# Changing a minibinder against a bacterial Pleckstrin homology domain

The target is a bacterial Pleckstrin homology domain-containing protein from Bacillaceae.

Target sequence: MKTILFEENQLVITLSGFELVLGLKHKIEVPYREIKDVSIEDVHQFLWKIYGTHVGASKYGYFKKDGVNYFMATSTHNGNLVLTLNNHKYDKIILEVDHVEDVLQQIQNKLRTHI

Starting binder sequence: SELRRLVRLFGRAWMATMEMVEDKDYASLRRFYRKLRRVRAKDPETRRDLAELKIVMKEIVDISKDEPDEDALWEAHQRLDRLAVKAYKKLKAQ

This is the structural model for those sequences.
């Protein structure tokens, strides 16, 4: 399960995948200033190494490809929220979220009002 | 139960490894492994699974001493993930 909270100056992404059974939570804080771009993208081609897990259909974890650091939490090729970041430990975050177009719009609104 | 505890240990090992890769925090991984070595189980099946966890975590720790061989580290992590999923499936079948 993924939860996105919109705080005044940052997104907070809370992830409860494999850890749902174990009661562990992973939290990613993303200041709006560190968001270079946000889009909805189809992510089709993966011969990527993931330091994470596949619980059910979901991929959850950290990976690196061609010098780019990714965090991924998705079970689908289509309609993923993609955050491109500056000065964050991840260069990109790829998420499957409910109501992805509404989430995209909310992020875009925060970026427009936050300089 | 010992099985539930084992599943939690697999989850903690999985998280410790991922955090080590993300943050290059080799010391926390080594601390986890030192504590793991002391864990015991009475149930024979749980004891065998715990031994497998200790073996794979030793491999991961050993790979992580220097600039790691990324292919070897990824392969060891995949073995850890398979063992964790196996233990989880046993717990869910109870």

All structures and binding effects here are model predictions, so experiments might show something different.

## 1. Arg8Glu

Q: Does Arg8Glu make the binder bind the target better?

A: No, it is predicted to bind worse. The change reverses a charge on binder helix 1, but neither version has a reliable placement on the target, so contacts cannot explain the loss. The starting design remains the parent, the best design so far, on which the next variant is built.

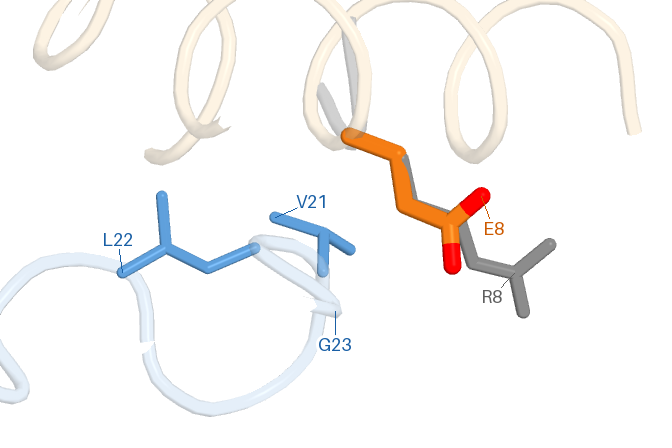
Arg8Glu near target Val21, Leu22 and Gly23, with the old binder overlaid on the new pose, the old side chain gray, the new orange and target residues blue. These views use one predicted model apiece and draw its polar contacts as dashes; some don't hold up in repeat predictions, and the text doesn't count them.

## 2. Trp14Asp + Trp74Phe

Q: Does Trp14Asp + Trp74Phe improve binding?

A: No, it makes predicted binding worse. Helix 1 trades a large ring for an acid, and helix 4 gets a smaller ring. The pose stays uncertain, and neither change can be blamed individually.

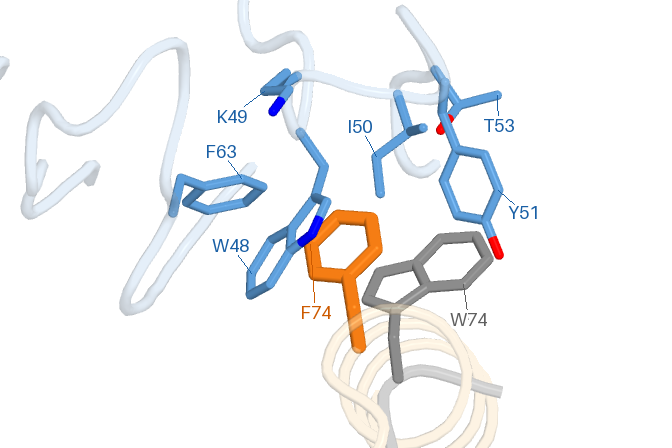
Trp74Phe near target Trp48, Lys49, Ile50 and Tyr51.

## 3. Gly11Tyr

Q: Briefly, what does Gly11Tyr do to binding?

A: It has essentially no predicted effect. Adding an aromatic side chain to helix 1 leaves the binding mode unresolved, and the parent is kept.

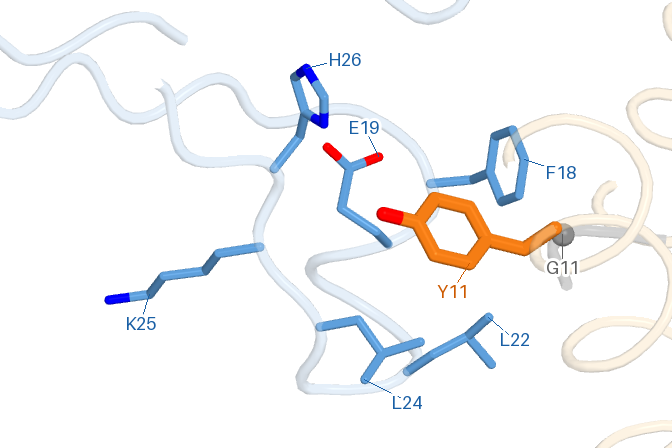
Gly11Tyr near target Phe18, Leu22 and Leu24.

## 4. Val21Ile + Glu70Lys

Q: Would Val21Ile + Glu70Lys give a better binder than the parent?

A: No, a worse one is predicted. A hydrophobic side chain grows on helix 1 and a charge flips on helix 4, with no dependable pose to show which matters.

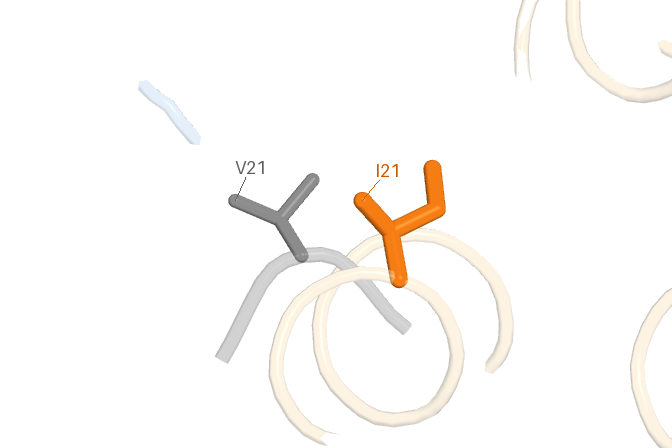
Val21Ile, with the old binder overlaid and no target residue close enough to draw.

## 5. Trp14Glu + His77Ile

Q: Does Trp14Glu + His77Ile damage binding?

A: It does; modelled binding suffers. Helix 1 gains an acid and helix 4 loses a polar ring, while placement remains unclear. Both variants with an acid at binder position 14 fare worse, but each carries a second change.

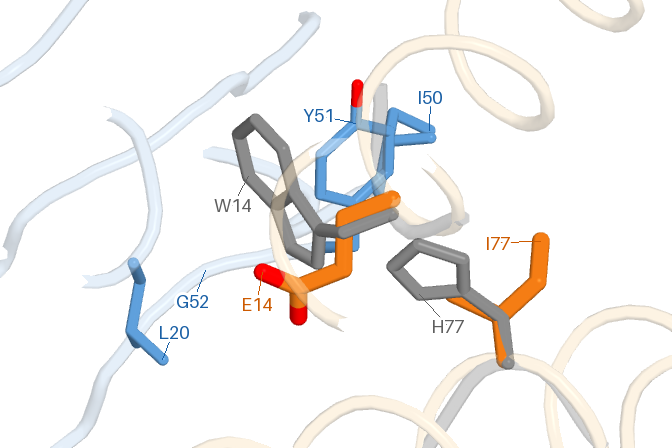
Trp14Glu + His77Ile near target Ile50, Tyr51 and Gly52, with the old binder overlaid.

## 6. Glu22Lys + Asp81Leu

Q: Does Glu22Lys + Asp81Leu make the binder hold on better?

A: No, predicted binding falls. Helices 1 and 4 each lose an acid, one to a positive charge and one to a hydrophobe. There are no trustworthy contacts to interpret.

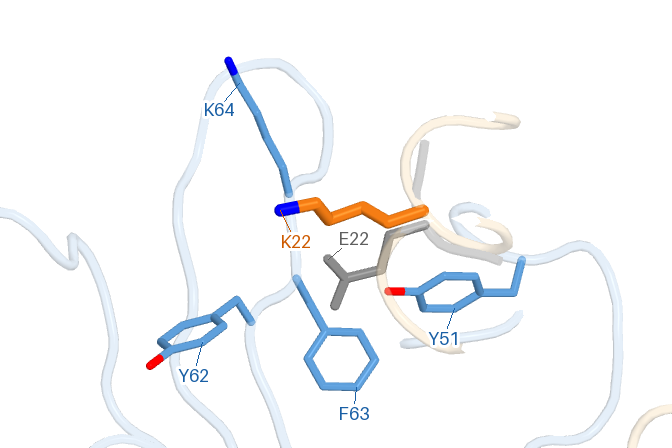
Glu22Lys near target Tyr51, Tyr62 and Lys64, with the old binder overlaid.

## 7. Leu73Lys + His77Glu

Q: Does Leu73Lys + His77Glu improve binding?

A: No, computed binding is worse. The changes put opposite charges a turn apart on helix 4. Such pairs can stabilize a helix, but the binder still finds no clear position, and the starting design stays the parent.

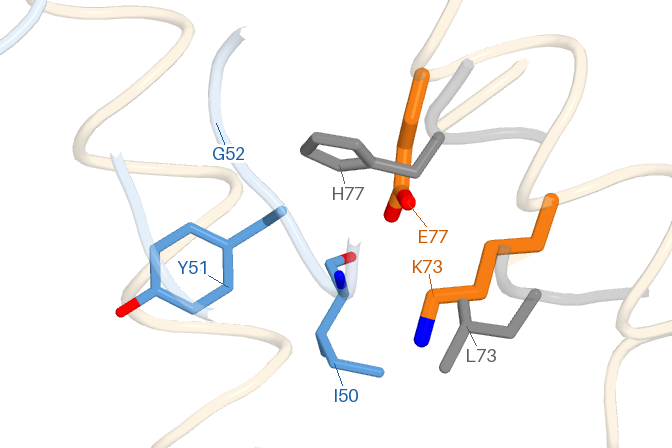
Leu73Lys + His77Glu near target Ile50, Tyr51 and Gly52.

## 8. Arg8Pro + Ala84Phe

Q: Briefly, how does Arg8Pro + Ala84Phe affect binding?

A: It improves predicted binding, and a well-defined pose appears. On helix 1, Pro8 rests against target Val21 and Leu22. On helix 4, Phe84 meets target Phe18, Leu22 and Val55. Covering this hydrophobic patch plausibly helps, although the credit cannot be divided between the changes. This variant becomes the parent.

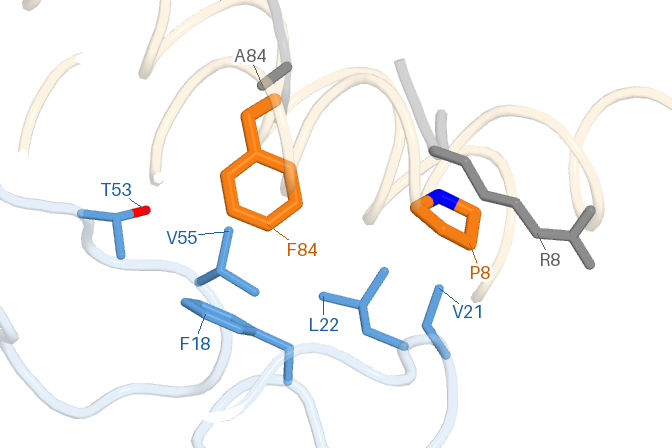
Arg8Pro + Ala84Phe near target Phe18, Val21, Leu22 and Val55.

## 9. Val21Ala

Q: Would Val21Ala give a better binder?

A: No, a worse binder is expected. In the parent, binder Val21 on helix 1 sits against target Tyr51 and Tyr62. With alanine the pose becomes uncertain again, suggesting that valine's branched side chain helps seat the helix on those rings.

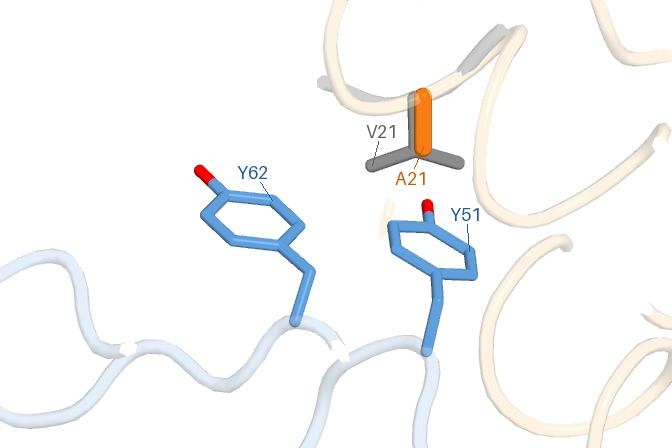
Val21Ala near target Tyr51 and Tyr62.

## 10. Trp14Thr

Q: Does Trp14Thr damage binding?

A: It doesn't; predicted binding improves. Trp14 on helix 1 contacts target Phe18, Gly52 and Thr53 and hydrogen-bonds to the Gly52 backbone, whereas threonine only grazes Gly52 and Thr53. However, binder Met15 now reaches target Tyr60, and binder Phe84 reaches target Thr53. A small, uncharged residue may let its neighbours settle closer. The change is carried forward.

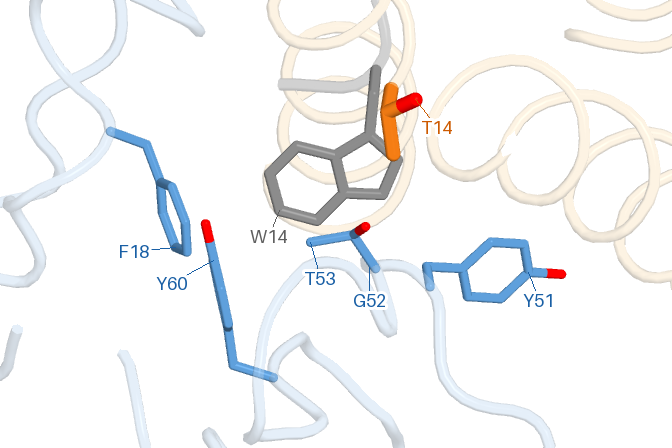
Trp14Thr near target Phe18, Gly52, Thr53 and Tyr60.

## 11. Pro8Arg

Q: Does Pro8Arg make the binder bind better?

A: No, it is predicted to bind far worse. Restoring arginine removes proline's packing with target Val21 and Leu22, and the binder loses its defined placement. This parent may depend on that nonpolar contact or on the shape proline gives helix 1.

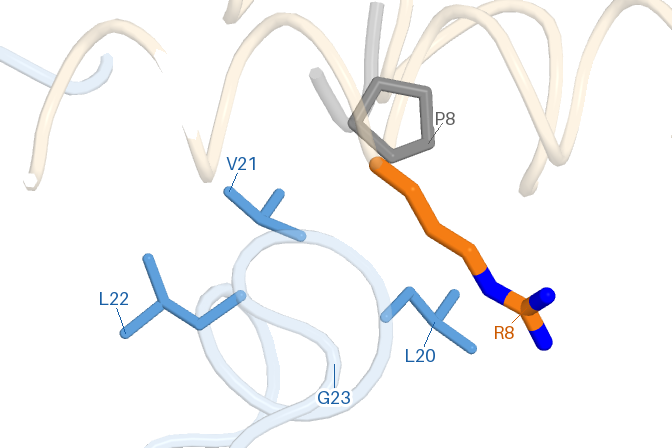
Pro8Arg near target Leu20, Val21, Leu22 and Gly23.

## 12. Pro8Arg + Thr46Ile

Q: Does Pro8Arg + Thr46Ile improve binding?

A: Yes, predicted binding improves, making this the new parent. Arg8 replaces proline's packing with a hydrogen bond to the backbone of target Val21. Binder Trp74 gains contact with target Ile50, and binder His77 hydrogen-bonds to that residue's backbone. Binder Arg12 and Met18 lose touch with target Leu24 and Phe71, respectively.

Only Thr46Ile separates this from variant 11, so it accounts for the rescue. Yet position 46, on helix 3, has no lasting target contact before or after. The effect is presumably indirect, perhaps through the binder's own fold.

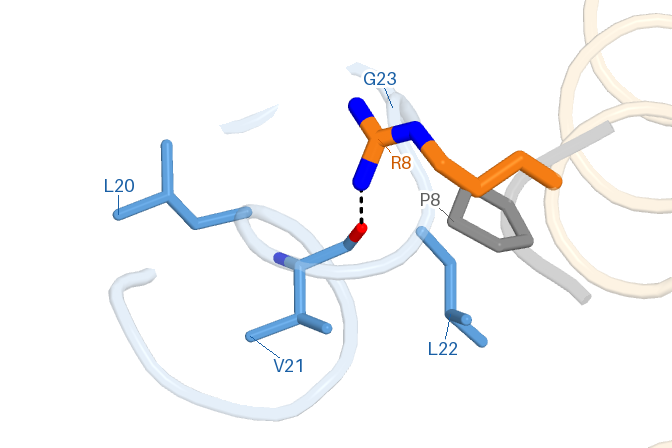
Pro8Arg near target Leu20, Val21, Leu22 and Gly23.

## 13. Val21Ala

Q: Briefly, what does Val21Ala do in this parent?

A: It impairs predicted binding. This time alanine keeps the contacts with target Tyr51 and Tyr62, and binder Asp81 gains a hydrogen bond to the backbone of target His54. Losing in two different parents suggests that alanine covers the tyrosines less well than valine.

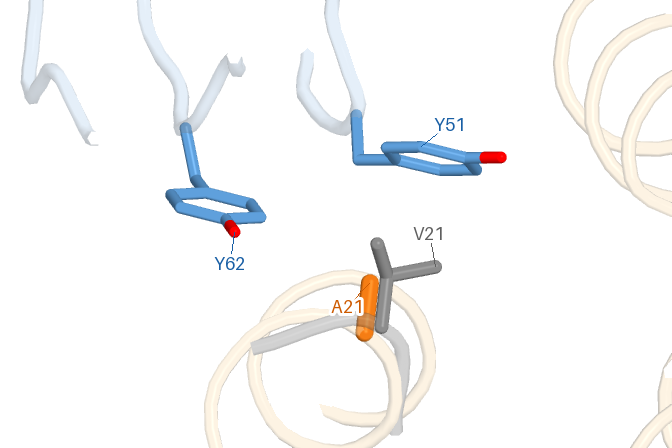
Val21Ala near target Tyr51 and Tyr62.

## 14. Arg8Met + Glu22Val

Q: Would Arg8Met + Glu22Val give a better binder?

A: No, the prediction is a worse one. Met8 trades the backbone hydrogen bond for packing with target Leu22. Also on helix 1, Val22 still touches target Tyr62, Lys89 and Tyr90, but lacks glutamate's salt bridges to Lys25 and Lys89 and its hydrogen bond to Tyr90.

Binder Met15 and Met18 pick up target His26 and Phe71, while binder Tyr88 loses target Leu22. The lost polar bonds may outweigh the new packing, though neither change is tested alone.

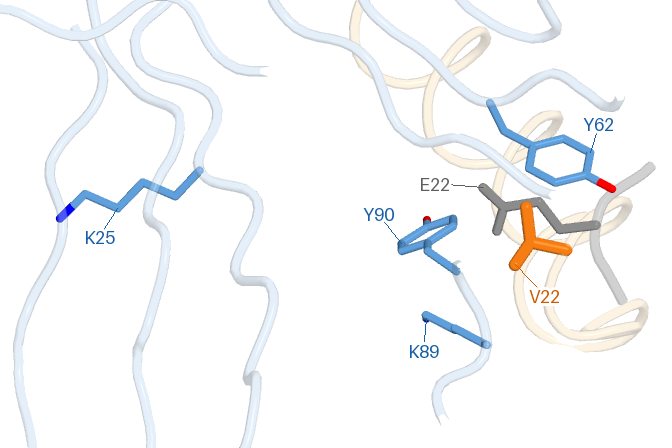
Glu22Val near target Lys25, Tyr62, Lys89 and Tyr90.

## 15. Val85Ala

Q: Does Val85Ala damage binding?

A: It doesn't; modelled binding improves. Val85 on helix 4 presses against target His54 and Val55, while alanine just brushes Val55. Binder Met18 also regains target Phe71, so less bulk here may allow a better fit elsewhere. This variant becomes the parent.

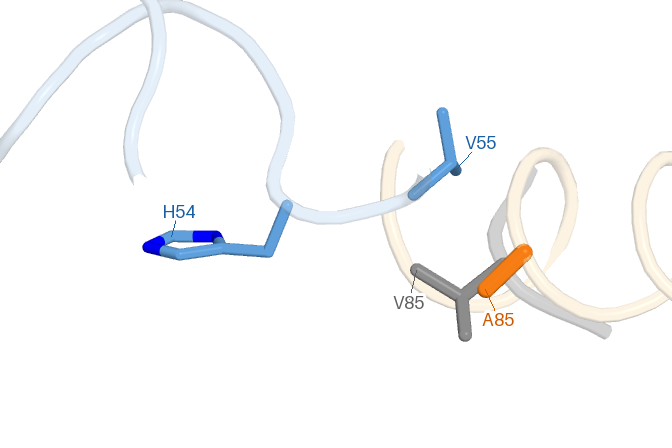
Val85Ala near target His54 and Val55.

## 16. Lys92Leu

Q: Does Lys92Leu make the binder bind better?

A: No, it is predicted to bind worse. Near the end of helix 4, neither the charged nor the hydrophobic side chain consistently reaches the target, so contacts do not explain the loss.

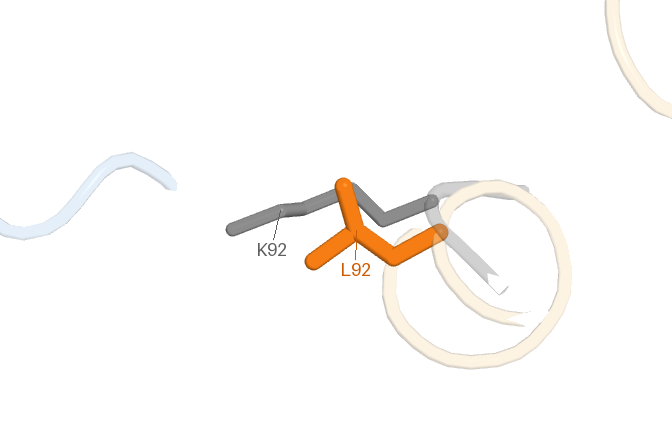
Lys92Leu, with no target residue close enough to draw.

## 17. Leu80Glu

Q: Does Leu80Glu improve binding?

A: No, it worsens predicted binding. Neither residue at this helix 4 position holds a target contact, yet the interface shifts. Binder Met15 loses target Lys25, binder Met18 exchanges target Phe71 for Gly52, and binder Arg12 gains target Leu24. Binder Trp74 swaps packing with target Ile50 for a backbone hydrogen bond. The new charge may disturb how the binder's helices fit together.

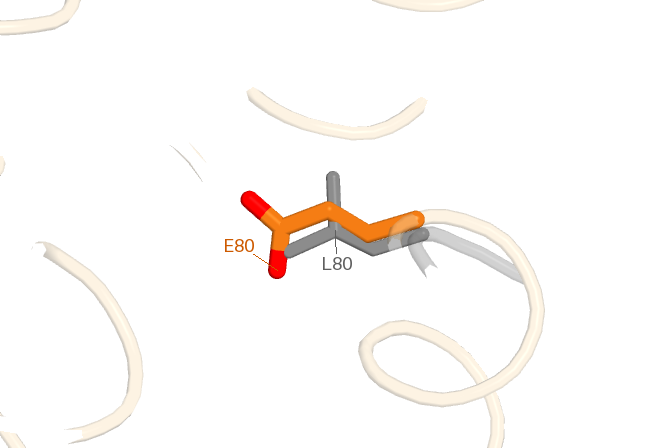
Leu80Glu, with no target residue close enough to draw.

## What this target wants

The best design is variant 15, predicted to bind far better than the start, with a confidently modelled interface. It carries Trp14Thr + Thr46Ile + Ala84Phe + Val85Ala, with position 8 back at arginine.

Final binder sequence: SELRRLVRLFGRATMATMEMVEDKDYASLRRFYRKLRRVRAKDPEIRRDLAELKIVMKEIVDISKDEPDEDALWEAHQRLDRLFAKAYKKLKAQ

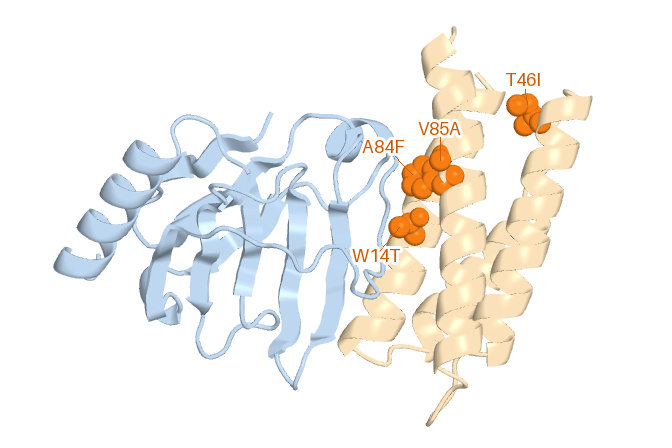
The final complex, with the target pale blue, the binder pale orange and side chains that differ from the start as orange spheres.

The predictions favor nonpolar coverage from binder helices 1 and 4. Aromatic Phe84 and Tyr88 cover target Leu22 and Val55. Binder Met18, Val21, Leu73 and Trp74 gather around target Tyr51, with the first two also meeting Tyr62. Binder Met15 lies against target Leu24, Lys25 and Tyr60.

They also favor polar partners around this packing. The binder's acidic Glu22 and Asp23 pair with target Lys89, and its Asp71 with target Lys49. Hydrogen bonds link binder Arg8 to the target backbone at Val21, binder His77 to the backbone at Ile50 and Gly52, and binder Asp81 to target Thr53 and His54.

Elsewhere on the binder, the predictions favor small, uncharged side chains at 14 and 85, and isoleucine at 46 when position 8 is arginine. They disfavor shrinking Val21, making positions 8 and 22 nonpolar together, and introducing Leu80Glu or Lys92Leu, even though those two sit outside the contact surface.